# Reading a nanobody interface with ribosomal protein uL24

The starting design is a 123-residue nanobody that sits against strands and loops of bacterial large ribosomal subunit protein uL24, using CDR2, CDR3 and part of its framework. All structures and binding effects described here come from computation, not experiment.

Target sequence: MAEKFKIKKGDKVVVLTGKDKGRSGEVLRMLRAEHRALVQGVNMVKRHTRPSSGNQGGIIEKEAPIHISNLALADPKDGKPSRVGFRTLEDGRKVRFAKRSGEVIDL

Starting nanobody: EVQLVESGGGLVQPGGSLRLSCAASGFSSSDFGPIGWVRRAPGKGEELVARIYGSFGFTYYADSVKGRFTISADISKNTAYLQMNSLRVEDTAVYYCARGSVDSSTGTASIIWGQGTLVTVSS

Modelled complex:
Amino acid sequence: MAEKFKIKKGDKVVVLTGKDKGRSGEVLRMLRAEHRALVQGVNMVKRHTRPSSGNQGGIIEKEAPIHISNLALADPKDGKPSRVGFRTLEDGRKVRFAKRSGEVIDL
Amino acid sequence: EVQLVESGGGLVQPGGSLRLSCAASGFSSSDFGPIGWVRRAPGKGEELVARIYGSFGFTYYADSVKGRFTISADISKNTAYLQMNSLRVEDTAVYYCARGSVDSSTGTASIIWGQGTLVTVSS
Repeated sequence: MAEKFKIKKGDKVVVLTGKDKGRSGEVLRMLRAEHRALVQGVNMVKRHTRPSSGNQGGIIEKEAPIHISNLALADPKDGKPSRVGFRTLEDGRKVRFAKRSGEVIDL
Repeated sequence: EVQLVESGGGLVQPGGSLRLSCAASGFSSSDFGPIGWVRRAPGKGEELVARIYGSFGFTYYADSVKGRFTISADISKNTAYLQMNSLRVEDTAVYYCARGSVDSSTGTASIIWGQGTLVTVSS
């Protein structure tokens, strides 16, 4: 795949634009075909849910997808937006690091 | 020189709890960066269990431990903690505290590891 997503499920990200600018959250799911993600607490919408198998229904808030161009990794050092780089460990593994602070993201 | 020392492992029955500590030395409190816990079970590879992002306090948890484990830090003591609740036999492993480091002279990355602390979950 020539296209690489530098943000993945589980990452802490910061919203760069829009109504949630500056808000941080965890990536809950990547929607790779759409270049979007569900981010905890970001782009919240209200839904009416109907009773179904195992579900009583009601009004809930859920995350709506946000395009990954509006997200940046939250720098592990201070939570500010950072670009992601890659470095090779001494054992040959390639890990992500926050370009802003130099902190290693992947252990 | 940076060093990480784990403690708090032991034998516990399923459903029990343990609290692991990772004391970091060679850091100032302002440089207390991301600390992670990695476990290695017999016959299995390494798994990143949890990570706390230094002074900002962001956390990461593996899906296998979400809701049961809690990572925290006392930055003034340069110490990270892993509270492990509702332990299962499959949590049996050697738990290592780890931090990434980048060598400024070569630009290469490395991981600084503690010595490990054994957690055994068995009835």

Residues are numbered sequentially along each chain, not by an antibody scheme. In CDR2, R51 meets the target's tail at I105 and L107, while Y53, F56 and F58 cover target K12 and the stretch from A74 to G79. CDR3 reaches target R87, L89 and L107. From the framework, L48 also touches that L107, and D63 and K66 form salt bridges with target K9 and E26.

Each mutant is compared with the baseline, the best design so far. Edits are always in the binder.

## The P76 loop and the target's tail

The first mutant is S55R+F56V+S101R. Binder F56 rests on target D78 and G79, while S55 and S101 only graze target K77 and V104. Checked in silico, it looks like a large upgrade in predicted binding, and it becomes the baseline. V56 lies against target P76 and D78, binder A98 gains contact with target L107, and both arginines remain peripheral. Added positive charge may suit the nearby acidic residues, but no single edit can take the credit.

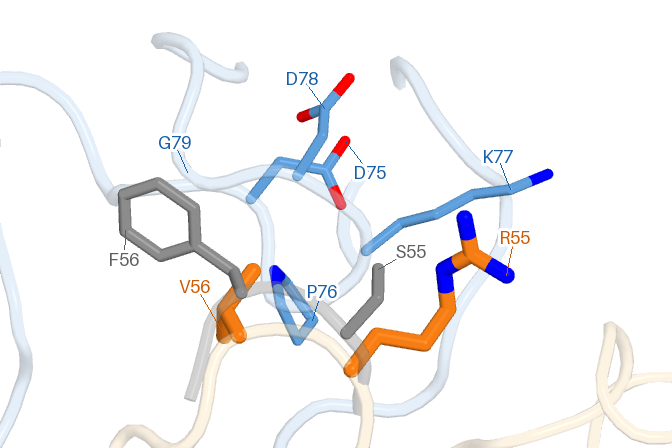
F56V and S55R beside target D75 to G79, with old side chains gray, new ones orange and target residues blue. In every panel, a dashed line is a polar contact in that particular model; the text counts only contacts that most of the models share.

A98L enlarges a CDR3 alanine that touches target L107. For this mutant, predicted binding is lower, so A98 stays. Leucine reaches the same partner and adds no other, suggesting that there is little use for bulk here.

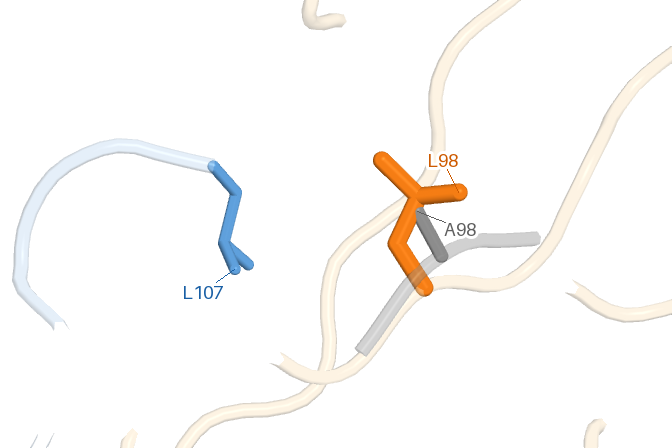
A98L next to target L107.

Y53G removes a CDR2 side chain that leans on target P76 and hydrogen-bonds to the backbone of I105. The mutant is expected to be better able to bind, and it is carried forward. G53 makes little contact itself, but binder G54 gains a backbone hydrogen bond with target K77, which binder P34 now touches too. Losing the ring probably lets the neighboring backbone settle closer.

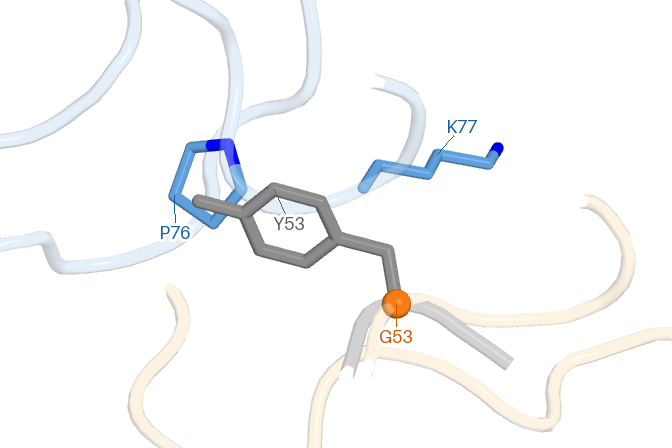
Y53G near target P76 and K77, with the old binder laid onto the new pose.

G53K+G54E+R99S+G107A changes both loops. G53 skims target P76 and K77, G54 and G107 hydrogen-bond through their backbones to target K77 and R87, and R99 pairs with target E103. With these edits, modelled binding weakens sharply. No reliable pose emerges, so crowding at the glycines and loss of the salt bridge are only possible causes.

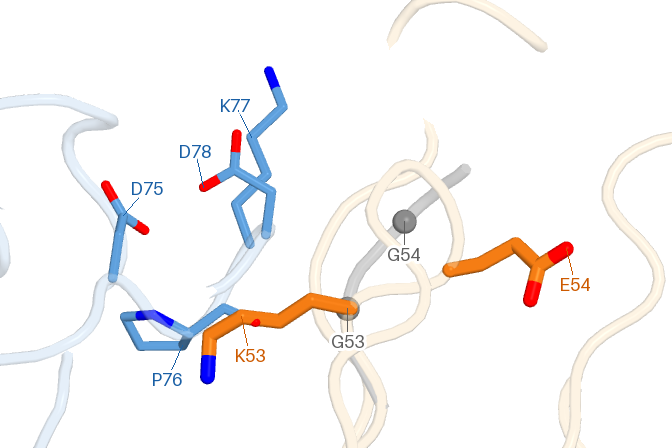
G53K and G54E laid onto the earlier design's pose, beside target D75 to K77 and D78.

In G54L+G100I+R101K+A109V, the two glycines being replaced make backbone hydrogen bonds with target K77 and V104. R101 brushes target G102 to V104, and A109 rests on target R87. The combination boosts predicted affinity and becomes the baseline.

The pose shifts: I100 nestles against target L89, V104 and L107, while V109 touches R87 and L89 and bonds backbone to backbone with E90. Binder P34 moves onto target V104, and L54 and K101 hold no lasting contact. A fuller hydrophobic cluster plausibly drives the gain, although the edits are not tested separately.

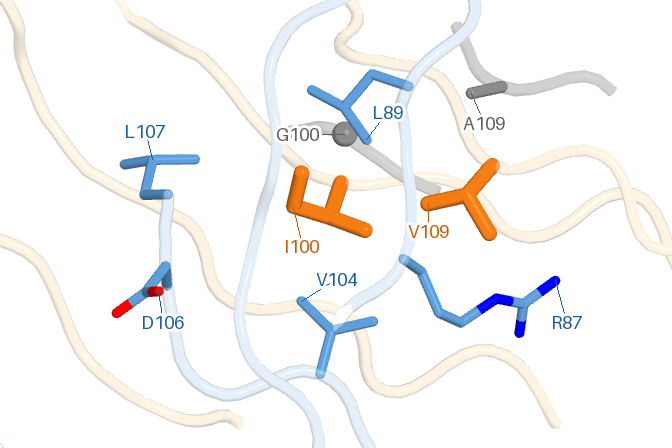
G100I and A109V among target R87, L89, V104, D106 and L107, with the old binder laid onto the new pose.

## The surface around target K12

F58K replaces a CDR2 ring that spans target K12, A74, P76 and G79. In this mutant, predicted recognition of the target is far poorer, and F58 stays. The binder can no longer be placed with confidence. Lysine probably cannot match the ring's broad, flat surface, and it would bring positive charge near target K12.

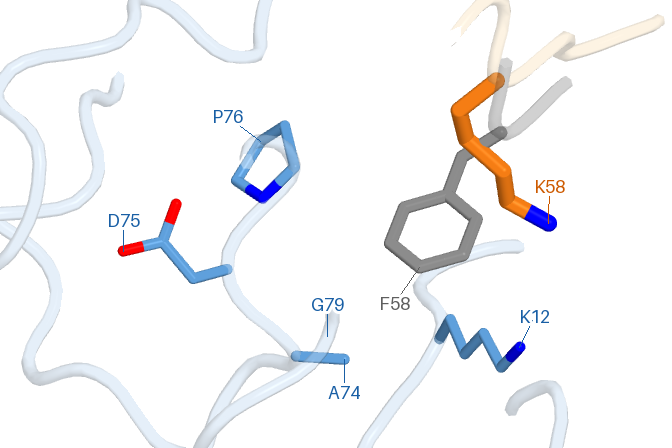
F58K with target K12, A74, D75, P76 and G79.

T59S trims a methyl group from a residue that only just reaches target G10. Checked in silico, it looks like a wash and is not kept. S59 makes a backbone hydrogen bond to target K12, while binder I100 loses target L89, changes that may offset each other.

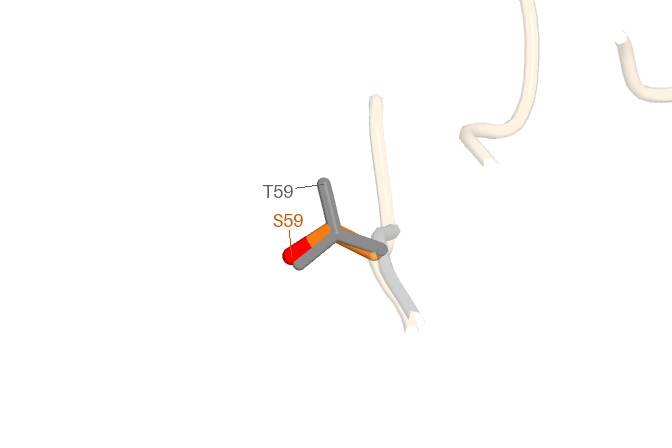
T59S, with no target residue close enough to be drawn.

## The E90 edge and the adjoining tail

T108V swaps a hydroxyl for a methyl on a CDR3 residue lying against target E90. For this edit, computed binding is steady, and the baseline keeps T108. Valine makes the same contact, so the hydroxyl seems dispensable.

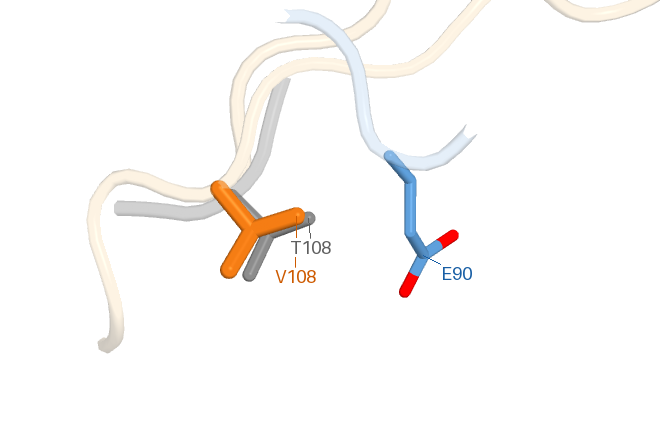
T108V beside target E90.

R51E+R99V+G107W includes a charge reversal. R51 hydrogen-bonds to the backbone of target I105 and lies along D106 and L107, close to the like-charged R96. Binder R99 by now only grazes target L107, and G107 bonds to target R87. The mutant is expected to be much less able to bind. It has no dependable pose, but any relief of repulsion at position 51 is apparently outweighed by the other effects of these edits.

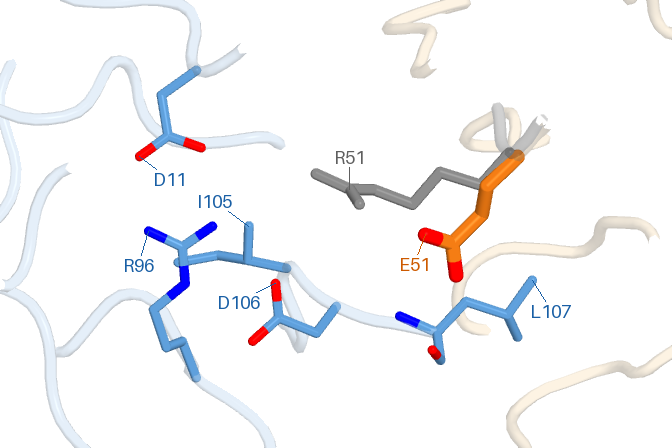
R51E laid onto the earlier design's pose, near target D11, R96 and I105 to L107.

T108H+S110K+I111L alters two residues that touch target E90, along with I111, which bridges target L89 and L107. With these edits, predicted binding weakens. K110 keeps its E90 contact, but H108 nearly loses it. L111 holds only target L107, and binder I100 loses both target leucines. A loosened hydrophobic cluster is the likely cost.

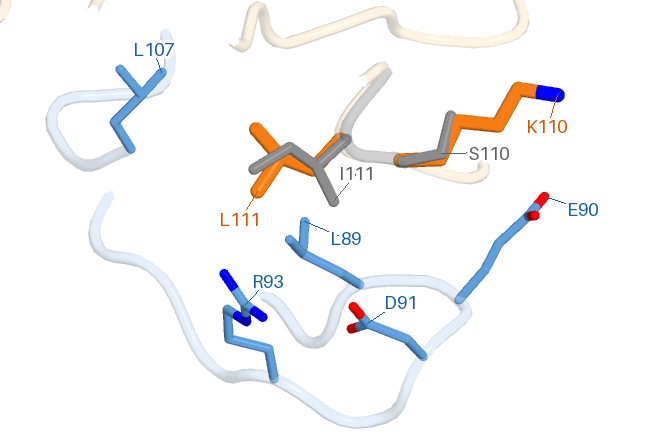
I111L and S110K with target L89, E90, D91, R93 and L107.

## The CDR2 tip and the patch around target L89

R55Q+I100W+S110L+I111Y spans both regions. In the baseline, R55 lies against target K77 and forms a salt bridge with E103. S110 touches target E90, both isoleucines meet target L89 and L107, and I100 also reaches V104. The set severely compromises predicted affinity. No trustworthy pose remains, though two large aromatics may well overfill the space the isoleucines share.

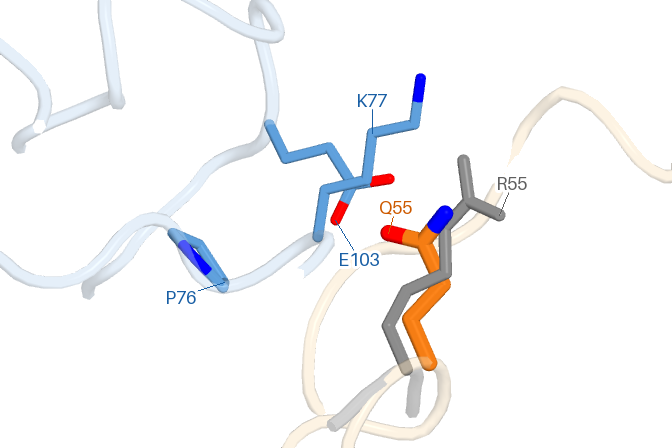
R55Q laid onto the earlier design's pose, near target P76, K77 and E103.

G53A+R55K+V56A stays within CDR2. G53 now has no stable contact, R55 pairs with target E103, and V56 touches target D78 and bonds to the backbone of P76. In this mutant, modelled recognition is essentially intact, and the baseline is unchanged. K55 keeps the salt bridge, A56 keeps the backbone bond, and A53 reaches target P76. These modest swaps seem to preserve the chemistry that matters.

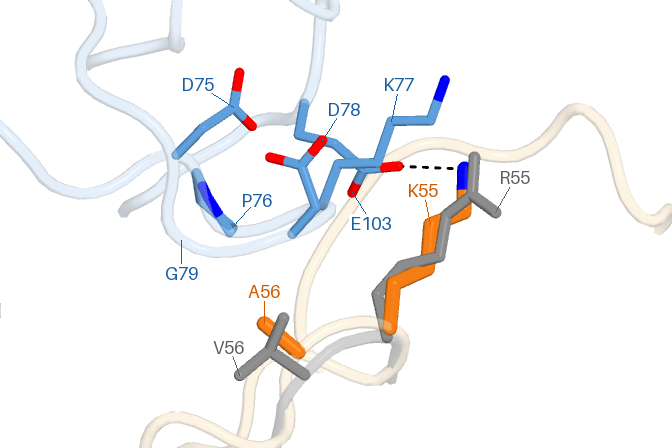
V56A and R55K beside target D75 to G79 and E103.

P34S+R51S+V56G+G107H edits all three CDRs. P34 rests on target V104, while R51, V56 and G107 hydrogen-bond to target I105, P76 and R87, respectively. Checked in silico, it looks like a major downgrade in predicted binding. With no credible pose, the cause is unclear, though shortening R51 and making two loops more flexible could both contribute.

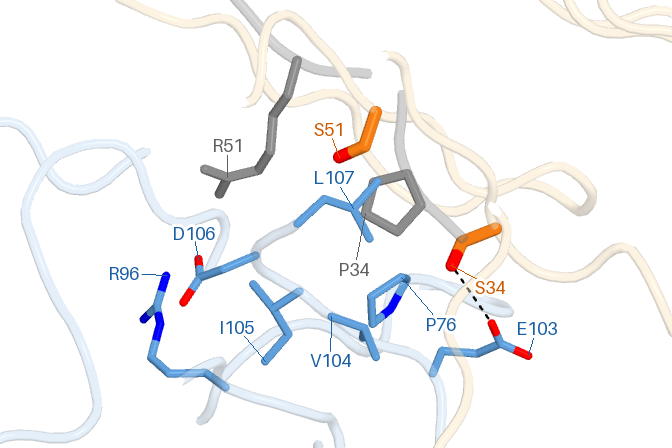
R51S and P34S with target P76, R96 and E103 to L107.

I111F puts a ring in place of the branched side chain between target L89 and L107. For this single edit, computed binding is much lower. F111 retains L107 but loses L89, and binder S110 trades packing against target E90 for a hydrogen bond. Leucine at this position also misses L89, suggesting that isoleucine's shape matters beyond its hydrophobicity.

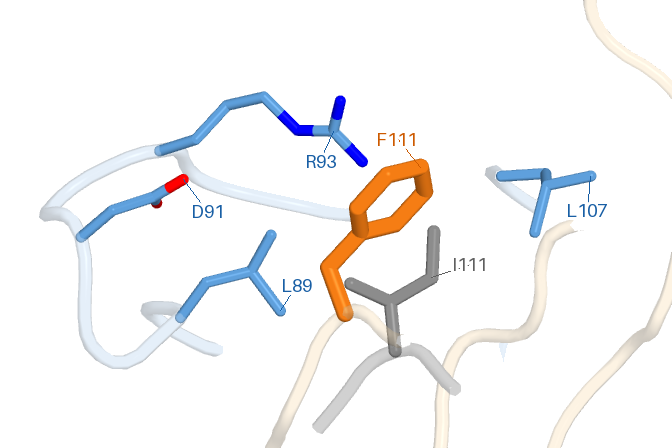
I111F among target L89, D91, R93 and L107.

R55A+V56L+I100A changes the partner of target E103, the valine beside target P76 and D78, and the isoleucine on target L89, V104 and L107. The mutant is expected to be less able to bind. A55 has no salt bridge, L56 lacks the backbone bond, and A100 reaches only target V104. Any of these losses could contribute.

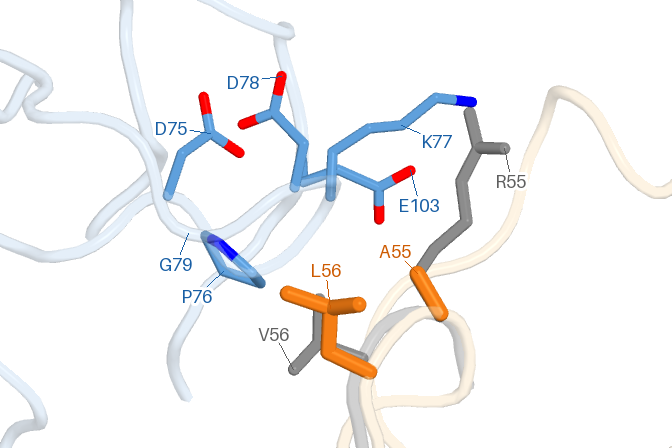
V56L and R55A beside target D75 to G79 and E103.

I100F changes only the residue that contacts target L89, V104 and L107 together. With this edit, predicted binding weakens greatly. Yet F100 keeps those partners and adds target D106, while binder F32 gains target E103. The contacts do not explain the drop, although a rigid ring might strain the fit.

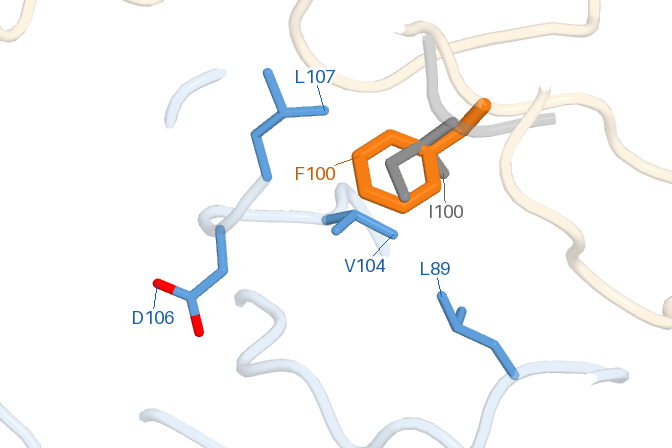
I100F among target L89, V104, D106 and L107.

R51L+V56R+R99W replaces the arginine along target I105 to L107, the valine at target P76 and D78, and the arginine that brushes target L107. The combination heavily compromises predicted affinity and is set aside. The pose is too uncertain to read, but leucine cannot supply R51's side-chain hydrogen bond, and the larger newcomers may crowd the interface.

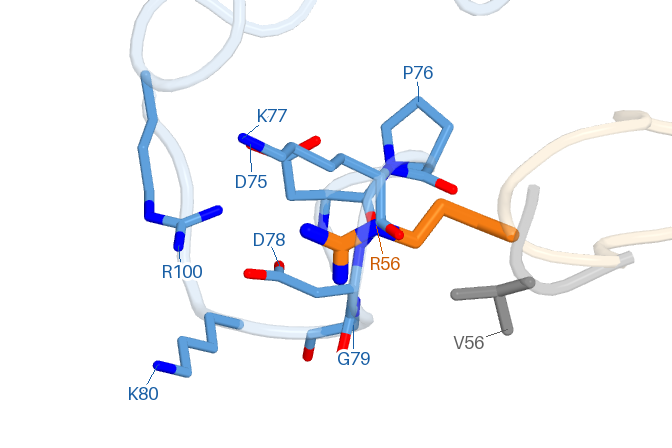
V56R laid onto the earlier design's pose, near target D75 to K80 and target R100.

## The whole interface

The best design overall carries Y53G+G54L+S55R+F56V+G100I+S101K+A109V relative to the start. It is predicted to bind far better than the starting nanobody, and its interface is modelled with confidence.

Final nanobody: EVQLVESGGGLVQPGGSLRLSCAASGFSSSDFGPIGWVRRAPGKGEELVARIGLRVGFTYYADSVKGRFTISADISKNTAYLQMNSLRVEDTAVYYCARIKVDSSTGTVSIIWGQGTLVTVSS

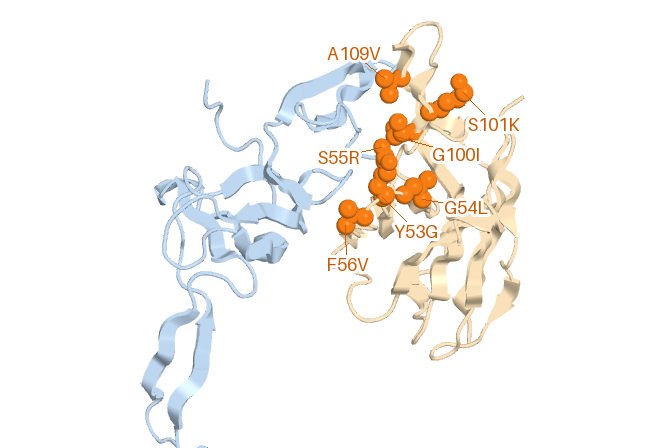
The final complex, with the target pale blue, the binder pale orange and side chains that differ from the start as orange spheres.

The predictions favor branched aliphatic side chains over the target's L89, V104 and L107 patch, supplied by binder I100, V109 and I111, with a small A98 alongside. On the surface formed by target K12, A74, P76 and G79, they favor the aromatic ring of F58.

Near the target's P76 loop, they favor a small residue at binder position 53 and accept valine or alanine at 56. Arginine or lysine at 55 can pair with target E103, while positions 59 and 108 tolerate conservative swaps. Binder R51 and G107 look worth keeping for their hydrogen bonds, although neither is edited alone. The salt bridges from binder D63 and K66 persist but are untested.

The clearest things to avoid are phenylalanine at 100 or 111, lysine at 58 and extra bulk at 98. Against this target, the predictions favor a well-matched shape over simply adding hydrophobic surface.